Fitting an antibody to a DUF1801 protein from Cutibacterium avidum

Let's begin with a tryptophan. It sat in a loop of our target, a DUF1801 domain-containing protein from Cutibacterium avidum, right beside an aspartate, with a leucine and a valine from the strands nearby. Around it lay helices rich in acidic side chains.

Here was the target: MSDLLNETLRTHPNLVLVWKWNMPMLTDHGSFIASWSASAKHLALAFEAATLDAFTERIIDEGYTRSKKMWQVRWDQPVPWPLIDDMLGHAIEAKKDCTTFWAR

And here was the starting antibody Fv: VH: QVQLKQSGAELVRPGASVKLSCKASGYTFTDHVINWLKKRPGQGLEWIARIDPEDGRAYYNENFKDKATLTAEKSSSNVYMQLSSLTSEDSAVYFCARPTRWSIDNLYYGMDVWGTGTTVTVSS VL: DIVMTQSQKFMSTSGGDRVSITCKTSQNVRSDVAWFQQKPGQSPKLLIYSASNRHTGVSDRFTGSGSGTEFIFTISYAQSEDLADYFCHQLYSYPPTFGAGTKLELK

Modelled complex:
Amino acid sequence: MSDLLNETLRTHPNLVLVWKWNMPMLTDHGSFIASWSASAKHLALAFEAATLDAFTERIIDEGYTRSKKMWQVRWDQPVPWPLIDDMLGHAIEAKKDCTTFWAR
Amino acid sequence: QVQLKQSGAELVRPGASVKLSCKASGYTFTDHVINWLKKRPGQGLEWIARIDPEDGRAYYNENFKDKATLTAEKSSSNVYMQLSSLTSEDSAVYFCARPTRWSIDNLYYGMDVWGTGTTVTVSS
Amino acid sequence: DIVMTQSQKFMSTSGGDRVSITCKTSQNVRSDVAWFQQKPGQSPKLLIYSASNRHTGVSDRFTGSGSGTEFIFTISYAQSEDLADYFCHQLYSYPPTFGAGTKLELK
């Protein structure tokens, strides 16, 4: 069991882990909130574009990188819990009435 | 063995600039960021900045963005910090440090390898 | 910035006693606190990470505890080699910040 997943669910207990396309995904009421994937140099945190766009300035200002669909956190940077928590909260609120897996 | 070797002590005049070096050995230089920290007597350490040696990108503490400039030289495995417009407040011991690498199964992050420190004295 | 407060600037030991140092944070930092030892003229040495985990090779005389906003570092049987400066450090959010330190002295 990953420590990242455990800590995330401890602070956001209404999120549900599901596996889709062989990837772990956090959902709320069956709707996608976030996922992650690991590479050699970083963790990639995937959110839908609306959430990434809302936080892009803060991601860059706090010394992280945004790629097209992901926020990248290097393994030799601190885990950005304040930013993770705010982005999760934003996505949860934005999708609270969403009845589909993806927003649209 | 993983080591960070720092340049020797500097005695400089107010208004001048100084360039400090930190040489990494015992690991793949481009796999870890390097942090720089300032220590004055009776005060806590202050984090200045970090640099990714692979692309030279640096991220600075707001309080040091007009004071410090970080660069990296892959060919020599050196990281440099230039301090500009020196005043007596810049007299300190400066450390470079390498953080750990966390993973999804171990969230620990912290400075585990430290340089030997470089004392900068700005003469009044 | 997150303020790390070590209220005691100095602590005294007669040797063999238990010494505890407290670090308070200005906001919740989860368990993202480390403790360092620094002797004069030397680099800081990591002792405790993630509030309670000993770094490799660190004596079990050193322990850490706490979460959130209050953290405690304890030396169970203080020895002469433990005379040093001890400081807490948070890596919860940028910028990383440090306590001013507590100097352990011989009584």

Every structure and every verdict on binding you'll hear came from computation, and none was measured. I'll mark the antibody's heavy and light chains H: and L:, each numbered sequentially, and leave target residues bare, so our tryptophan is Trp75. Each step edited the current lead, the best design up to then, and was compared with it.

The first step paired H:S103D with L:Y94R. H:Ser103 only grazed Trp75, while L:Tyr94 rested against Pro78. Predicted affinity for the variant went down sharply, and no reliable complex emerged. Perhaps arginine replaced a ring poorly beside proline, or the new acid was unwelcome; the pair couldn't tell us which.

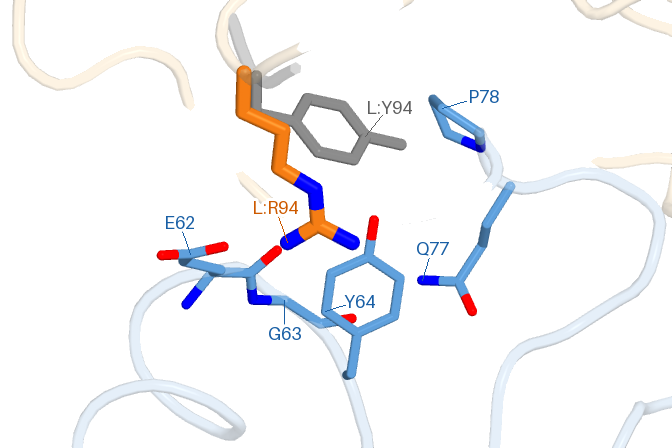
L:Y94R laid onto the earlier pose near Tyr64, Gln77 and Pro78, with the old side chain gray, the new one orange and target residues blue. Only one of the repeated predictions is pictured each time, with dashes for its possible hydrogen bonds; the description keeps to bonds found in a majority of the models.

Next came H:Y59N and L:S93D. H:Tyr59 lay along Asp61, Glu62 and Gly63, hydrogen bonding to the Asp61 backbone, and L:Ser93 touched Pro82. Once these were introduced, the antibody became a weaker binder in the model. It also docked differently: H:Asn59 had no lasting partner, and L:Asp93 met Lys20 and the Trp21 backbone. Asparagine was plausibly too short to do the tyrosine's job.

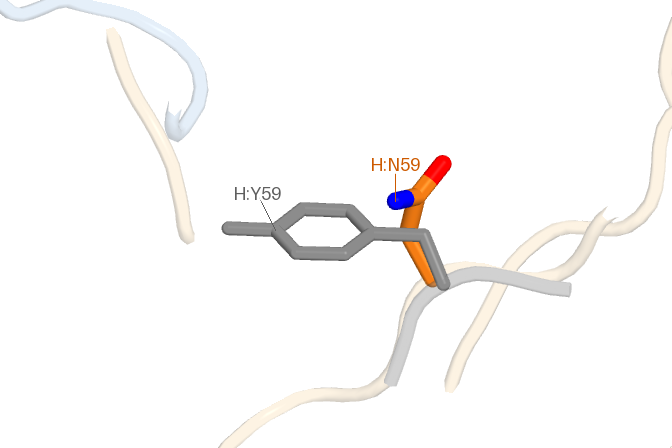
H:Y59N with the old binder laid onto the new pose, where no target residue is close enough to draw.

H:W102D and H:L107Q took us into CDR-H3. H:Trp102 nestled among Leu43, Val73, Trp75 and Val79 and hydrogen bonded to the backbone of Trp75 and Gln77; H:Leu107 leaned on Asp3 and Leu4. The predicted effect was strongly unfavorable, with no convincing pose. Both edits made greasy side chains polar, and burying a charge in that pocket would presumably be costly.

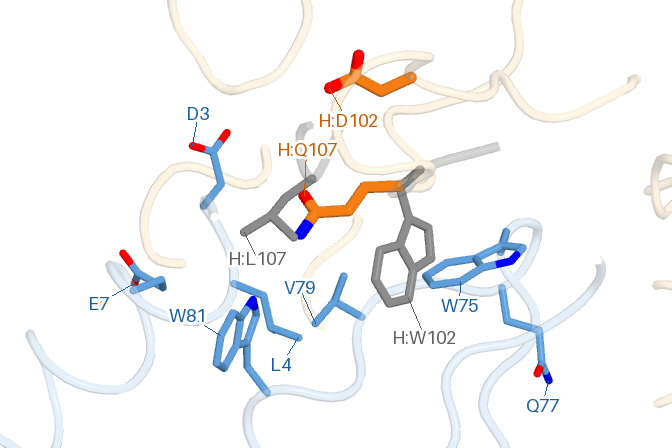
H:W102D and H:L107Q laid onto the earlier pose, with Asp3, Leu4, Trp75 and Val79.

What about H:W102F with L:Y94T, at that same pocket and the contact with Pro78? The pair probably impaired binding severely, since the model again couldn't settle on a complex. Phenylalanine is smaller than tryptophan and has no ring NH to donate, so being aromatic may not have been enough, though the missing tyrosine could also have been responsible.

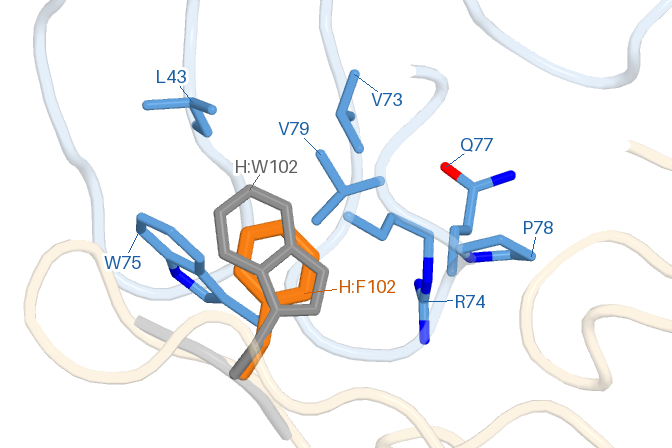
H:W102F beside Leu43, Val73, Trp75 and Val79.

Then we had H:D31S and H:G110A. H:Asp31, in CDR-H1, skimmed Arg74 and Asp76, and H:Gly110 made no lasting target contact. With both made, binding was likely to be better, and this became the current lead. H:Ser31 merely brushed Asp76 and H:Ala110 stayed clear, so contacts didn't explain the gain. Less repulsion from Asp76 or a stiffer CDR-H3 are both possibilities.

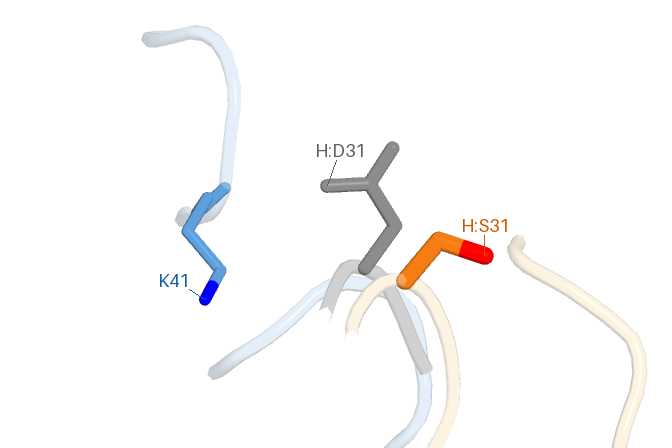
H:D31S, with the target's Lys41.

H:R50D and L:D32K reversed two charges. H:Arg50 had hydrogen bonded to the Gly63 backbone and touched Gln77, while L:Asp32 sat at the fringe of Trp81. Predicted affinity went up, and both edits joined the current lead. H:Asp50 made no steady contact, but L:Lys32 formed a salt bridge with Glu7. Elsewhere, H:Asp52 gained a bridge to Lys41 and L:Arg30 a bond to the Glu7 backbone, while H:Arg101 let go of Asp76 and H:Ile104 of Ser2. A base facing the acidic helix made chemical sense, but neither edit was tested alone.

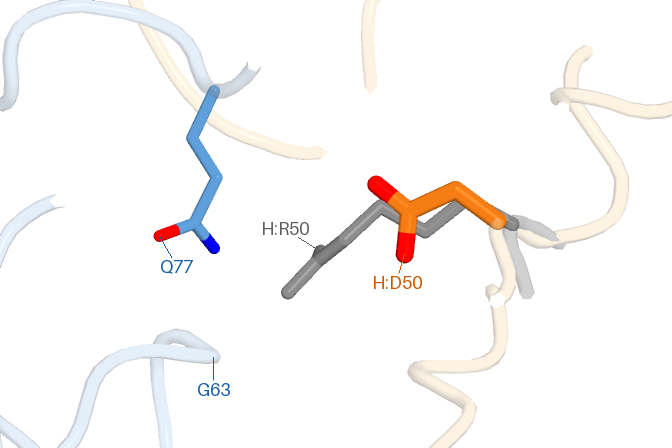
H:R50D near Gly63 and Gln77.

Now consider H:D52N with L:R30Y. H:Asp52 bridged Lys41 and Arg74. L:Arg30 bridged Glu7 and Asp85, hydrogen bonded to Thr11 and the Glu7 backbone, and lay against Trp81. Once these went in, the antibody became a far weaker predicted binder. It moved to another pose, with H:Asn52 bonded to Glu7 and L:Tyr30 just reaching His29. Two charge anchors had gone together, which likely let it wander.

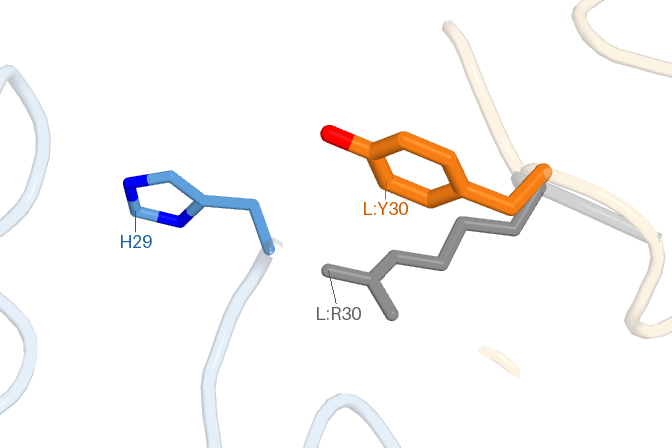
L:R30Y near His29, with the old binder laid onto the new pose.

The following step combined H:R57K and H:L107F. H:Arg57 hovered by Gly63, Thr65 and Gln77, and H:Leu107 now touched Asp3, Leu4 and Glu7. The computed effect was heavily unfavorable, leaving no trustworthy pose. Lysine kept the charge at a marginal contact, so I'd suspect the rigid phenyl ring crowded the helix, without being able to prove it.

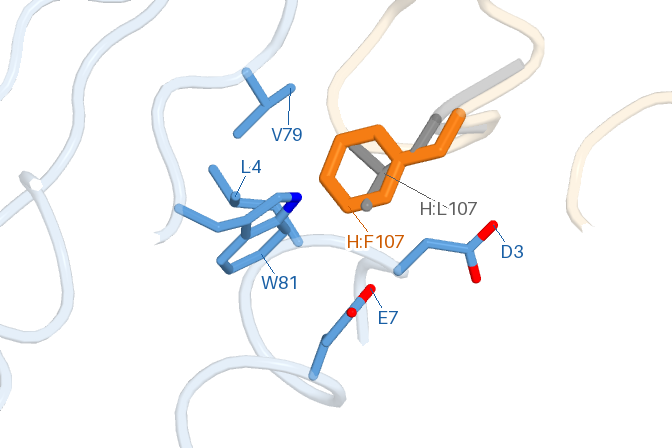
H:L107F among Asp3, Leu4, Glu7, Val79 and Trp81.

H:S31R came with H:Y109D. H:Ser31 was only loosely near Arg74 and Asp76, whereas H:Tyr109 covered Asp76, Gln77 and Pro78 and hydrogen bonded to the Asp76 backbone. These edits probably impaired binding a great deal, and the model found no dependable arrangement. Each risked putting like charges together, arginine near Arg74 and aspartate near Asp76, and the ring's broad contact surface was gone too.

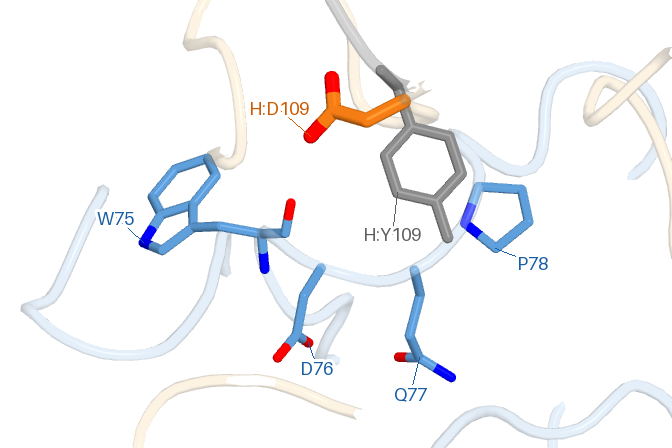
H:Y109D laid onto the earlier pose beside Trp75, Asp76, Gln77 and Pro78.

L:R30Q was a single edit, at the arginine spanning Glu7, Thr11, Trp81 and Asp85. With it, binding was likely to be much poorer, and no credible complex formed. Glutamine can hydrogen bond, but it is shorter and neutral. The inference was that this acidic patch wanted a long, positive side chain, which fitted the earlier tyrosine result too.

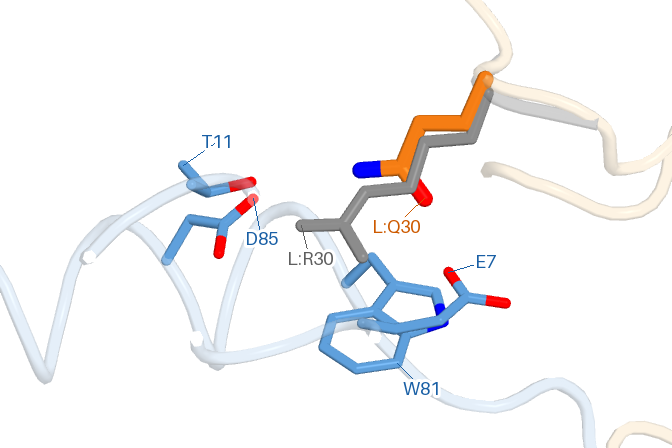
L:R30Q laid onto the earlier pose, with Glu7, Thr11, Trp81 and Asp85.

Back in CDR-H3, we had H:I104H and H:D105N. H:Ile104 made backbone-to-backbone hydrogen bonds with Asp3 and Leu4 and tucked its side chain against Leu4, Trp36, Leu43 and Trp75. H:Asp105 scarcely met Ser2 and Asp3. Predicted affinity went down steeply. H:His104 kept the backbone bonds but packed only against Leu4, while H:Asn105 stayed peripheral. A polar ring apparently filled this hydrophobic hollow poorly.

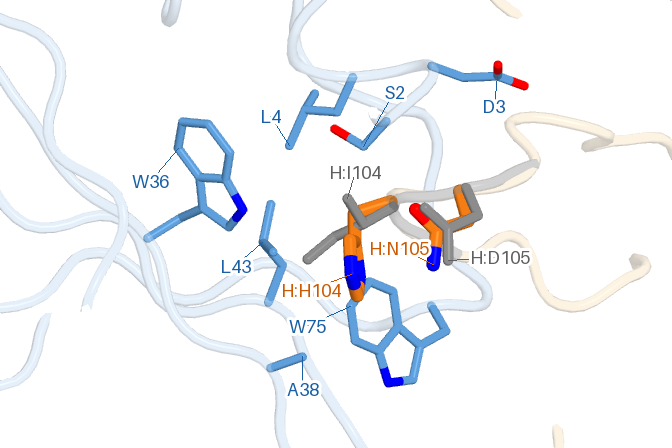
H:I104H and H:D105N, with Ser2, Asp3, Leu4, Trp36, Leu43 and Trp75.

Then came H:R101Y and L:Y94V. H:Arg101 hydrogen bonded to the Ala40 backbone and lay against Trp75. L:Tyr94, in the current lead, touched Tyr64 and Pro78 and bonded to Gln77. Once edited, the antibody became a much weaker binder in the prediction. H:Tyr101 touched Trp75 and Asp76 but missed Ala40, and L:Val94 only grazed Glu62 and Tyr64. Each edit lost a hydrogen bond, and either could have mattered.

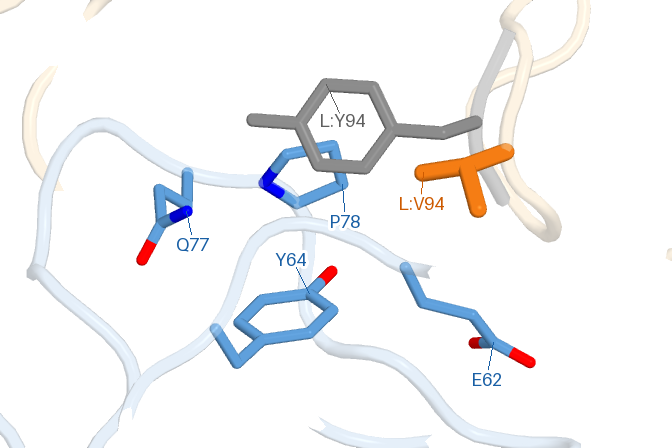
L:Y94V near Glu62, Tyr64, Gln77 and Pro78.

L:Y92W and L:Y94E changed both tyrosines of CDR-L3, the first against Trp81 and Pro82, the second against Tyr64, Gln77 and Pro78. The modelled effect was very unfavorable. L:Trp92 kept its partners, but L:Glu94 made only glancing contacts, one with the like-charged Glu62, and H:Tyr109 lost its bond to Asp76. That pointed toward position 94, where every replacement had removed the ring, though always alongside another edit.

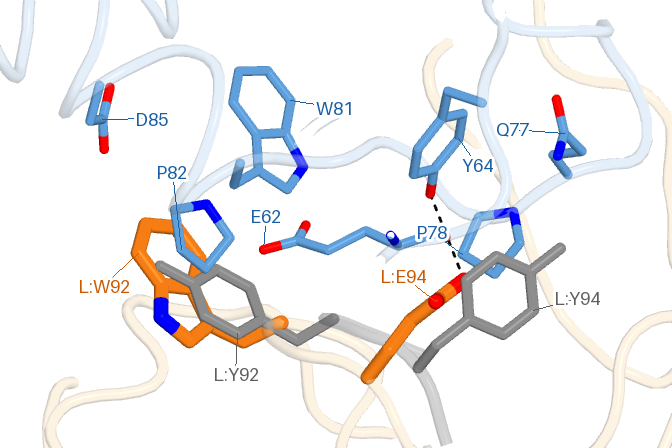
L:Y92W and L:Y94E, with Glu62, Tyr64, Pro78, Trp81 and Pro82.

H:S31A and L:R30D revisited the serine at the edge of Arg74 and Asp76, and the arginine between Glu7 and Asp85. Together they probably impaired binding badly, with no believable pose. An acid facing two acids should repel, and since even neutral glutamine had been costly there, I'd put more suspicion on the aspartate.

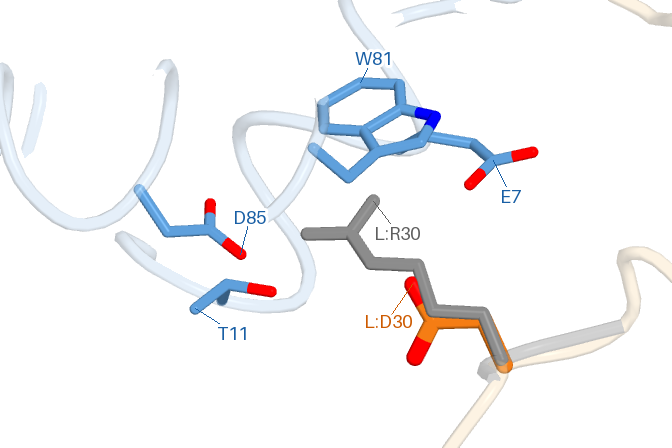
L:R30D laid onto the earlier pose, with Glu7, Thr11, Trp81 and Asp85.

H:V33S stood alone, in CDR-H1. H:Val33 touched Asp76 and hydrogen bonded to it through its own backbone. With this edit, binding was likely to be better, and the variant became the current lead. H:Ser33 kept both interactions and added a hydrogen bond to the Asp76 backbone. A small hydroxyl seemed to suit this polar spot better than valine's methyl groups.

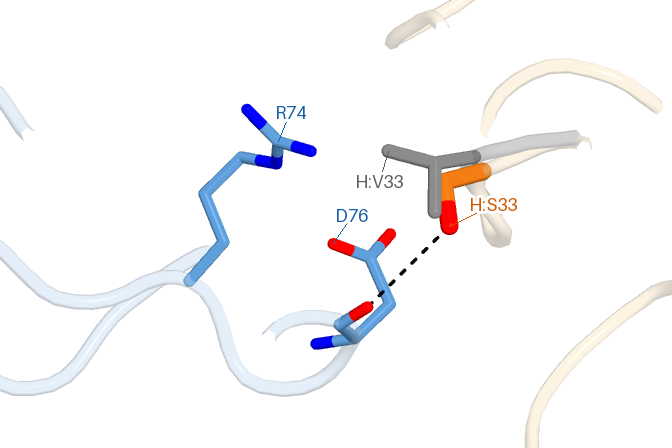
H:V33S beside Arg74 and Asp76.

Next were H:R101S and H:I104V. The arginine still reached Ala40 and Trp75, and the isoleucine sat against Leu4, Leu43 and Trp75. Predicted affinity went down. H:Ser101 lost the Ala40 bond and only skimmed Trp75 and Asp76; H:Val104 kept its backbone bonds, Leu4 and Trp75, but lost Leu43. Both side chains appeared too short, though valine preserved more packing than histidine had.

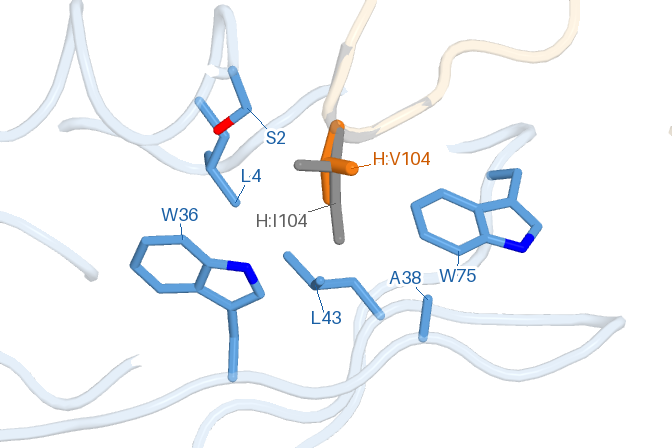
H:I104V among Leu4, Trp36, Leu43 and Trp75.

H:L107A trimmed the leucine that now lay against Asp3 and Glu7 and bonded to Asp3 through its backbone. Once it was introduced, the antibody became a far weaker binder, as modelled. Alanine kept the backbone bond but lost the packing, and L:Arg30 lost its bond to the Glu7 backbone. Taken with the glutamine and phenylalanine variants, this suggested a need for leucine's particular size and nonpolar shape.

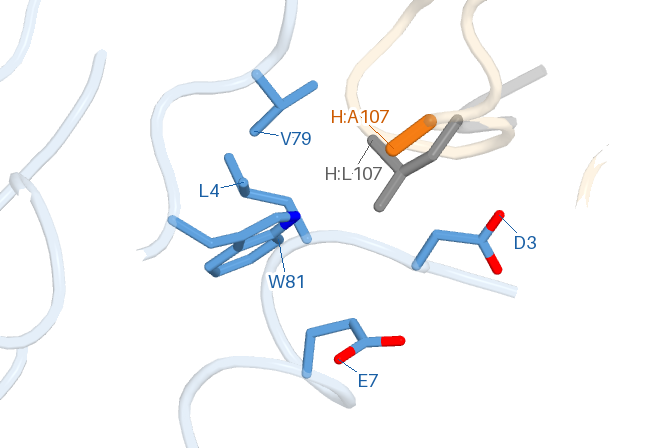
H:L107A near Asp3, Leu4, Glu7, Val79 and Trp81.

H:S33N and H:Y109V changed two residues that hydrogen bonded to Asp76, the tyrosine also covering Gln77 and Pro78. The predicted effect was strongly unfavorable. H:Asn33 bonded to both Arg74 and Asp76, yet H:Val109 hardly reached Gln77, and H:Leu107 lost its bond to Asp3. New hydrogen bonds apparently couldn't pay for the missing ring, although asparagine's own effect remained unknown.

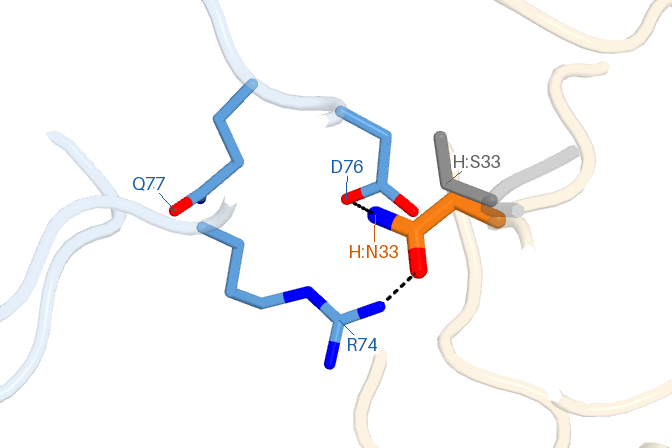
H:S33N beside Arg74, Asp76 and Gln77.

So the best design overall carried H:D31S, H:V33S, H:R50D, H:G110A and L:D32K. It was predicted to bind far better than the start, with a confidently modelled interface.

Here was its sequence: VH: QVQLKQSGAELVRPGASVKLSCKASGYTFTSHSINWLKKRPGQGLEWIADIDPEDGRAYYNENFKDKATLTAEKSSSNVYMQLSSLTSEDSAVYFCARPTRWSIDNLYYAMDVWGTGTTVTVSS VL: DIVMTQSQKFMSTSGGDRVSITCKTSQNVRSKVAWFQQKPGQSPKLLIYSASNRHTGVSDRFTGSGSGTEFIFTISYAQSEDLADYFCHQLYSYPPTFGAGTKLELK

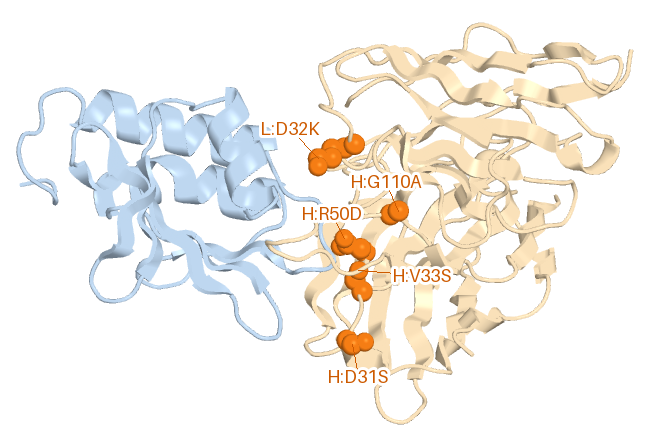
The whole final complex, with the target pale blue, the binder pale orange and side chains that differ from the start as orange spheres.

What did this target want? The predictions favored a hydrophobic core from CDR-H3: tryptophan at H:102 and isoleucine at H:104 around Trp75 and Leu43, with leucine at H:107 against the first helix. They favored tyrosines at H:109 and L:94 over Gln77 and Pro78, and at H:59 along Asp61 to Gly63. Around that core they favored arginine at L:30 for Glu7 and Asp85, aspartate at H:52 for Lys41 and Arg74, arginine at H:101 reaching Ala40, and a small hydroxyl at H:33 for Asp76.

Single edits supported L:Arg30, H:Leu107 and H:Ser33 directly; the rest came from pairs and deserves more caution. That includes L:Lys32, whose salt bridge wasn't among the final model's contacts. The predictions argued against shrinking the core side chains or making them polar, stripping away those tyrosine rings, and neutralizing or reversing the charge that faced Glu7 and Asp85.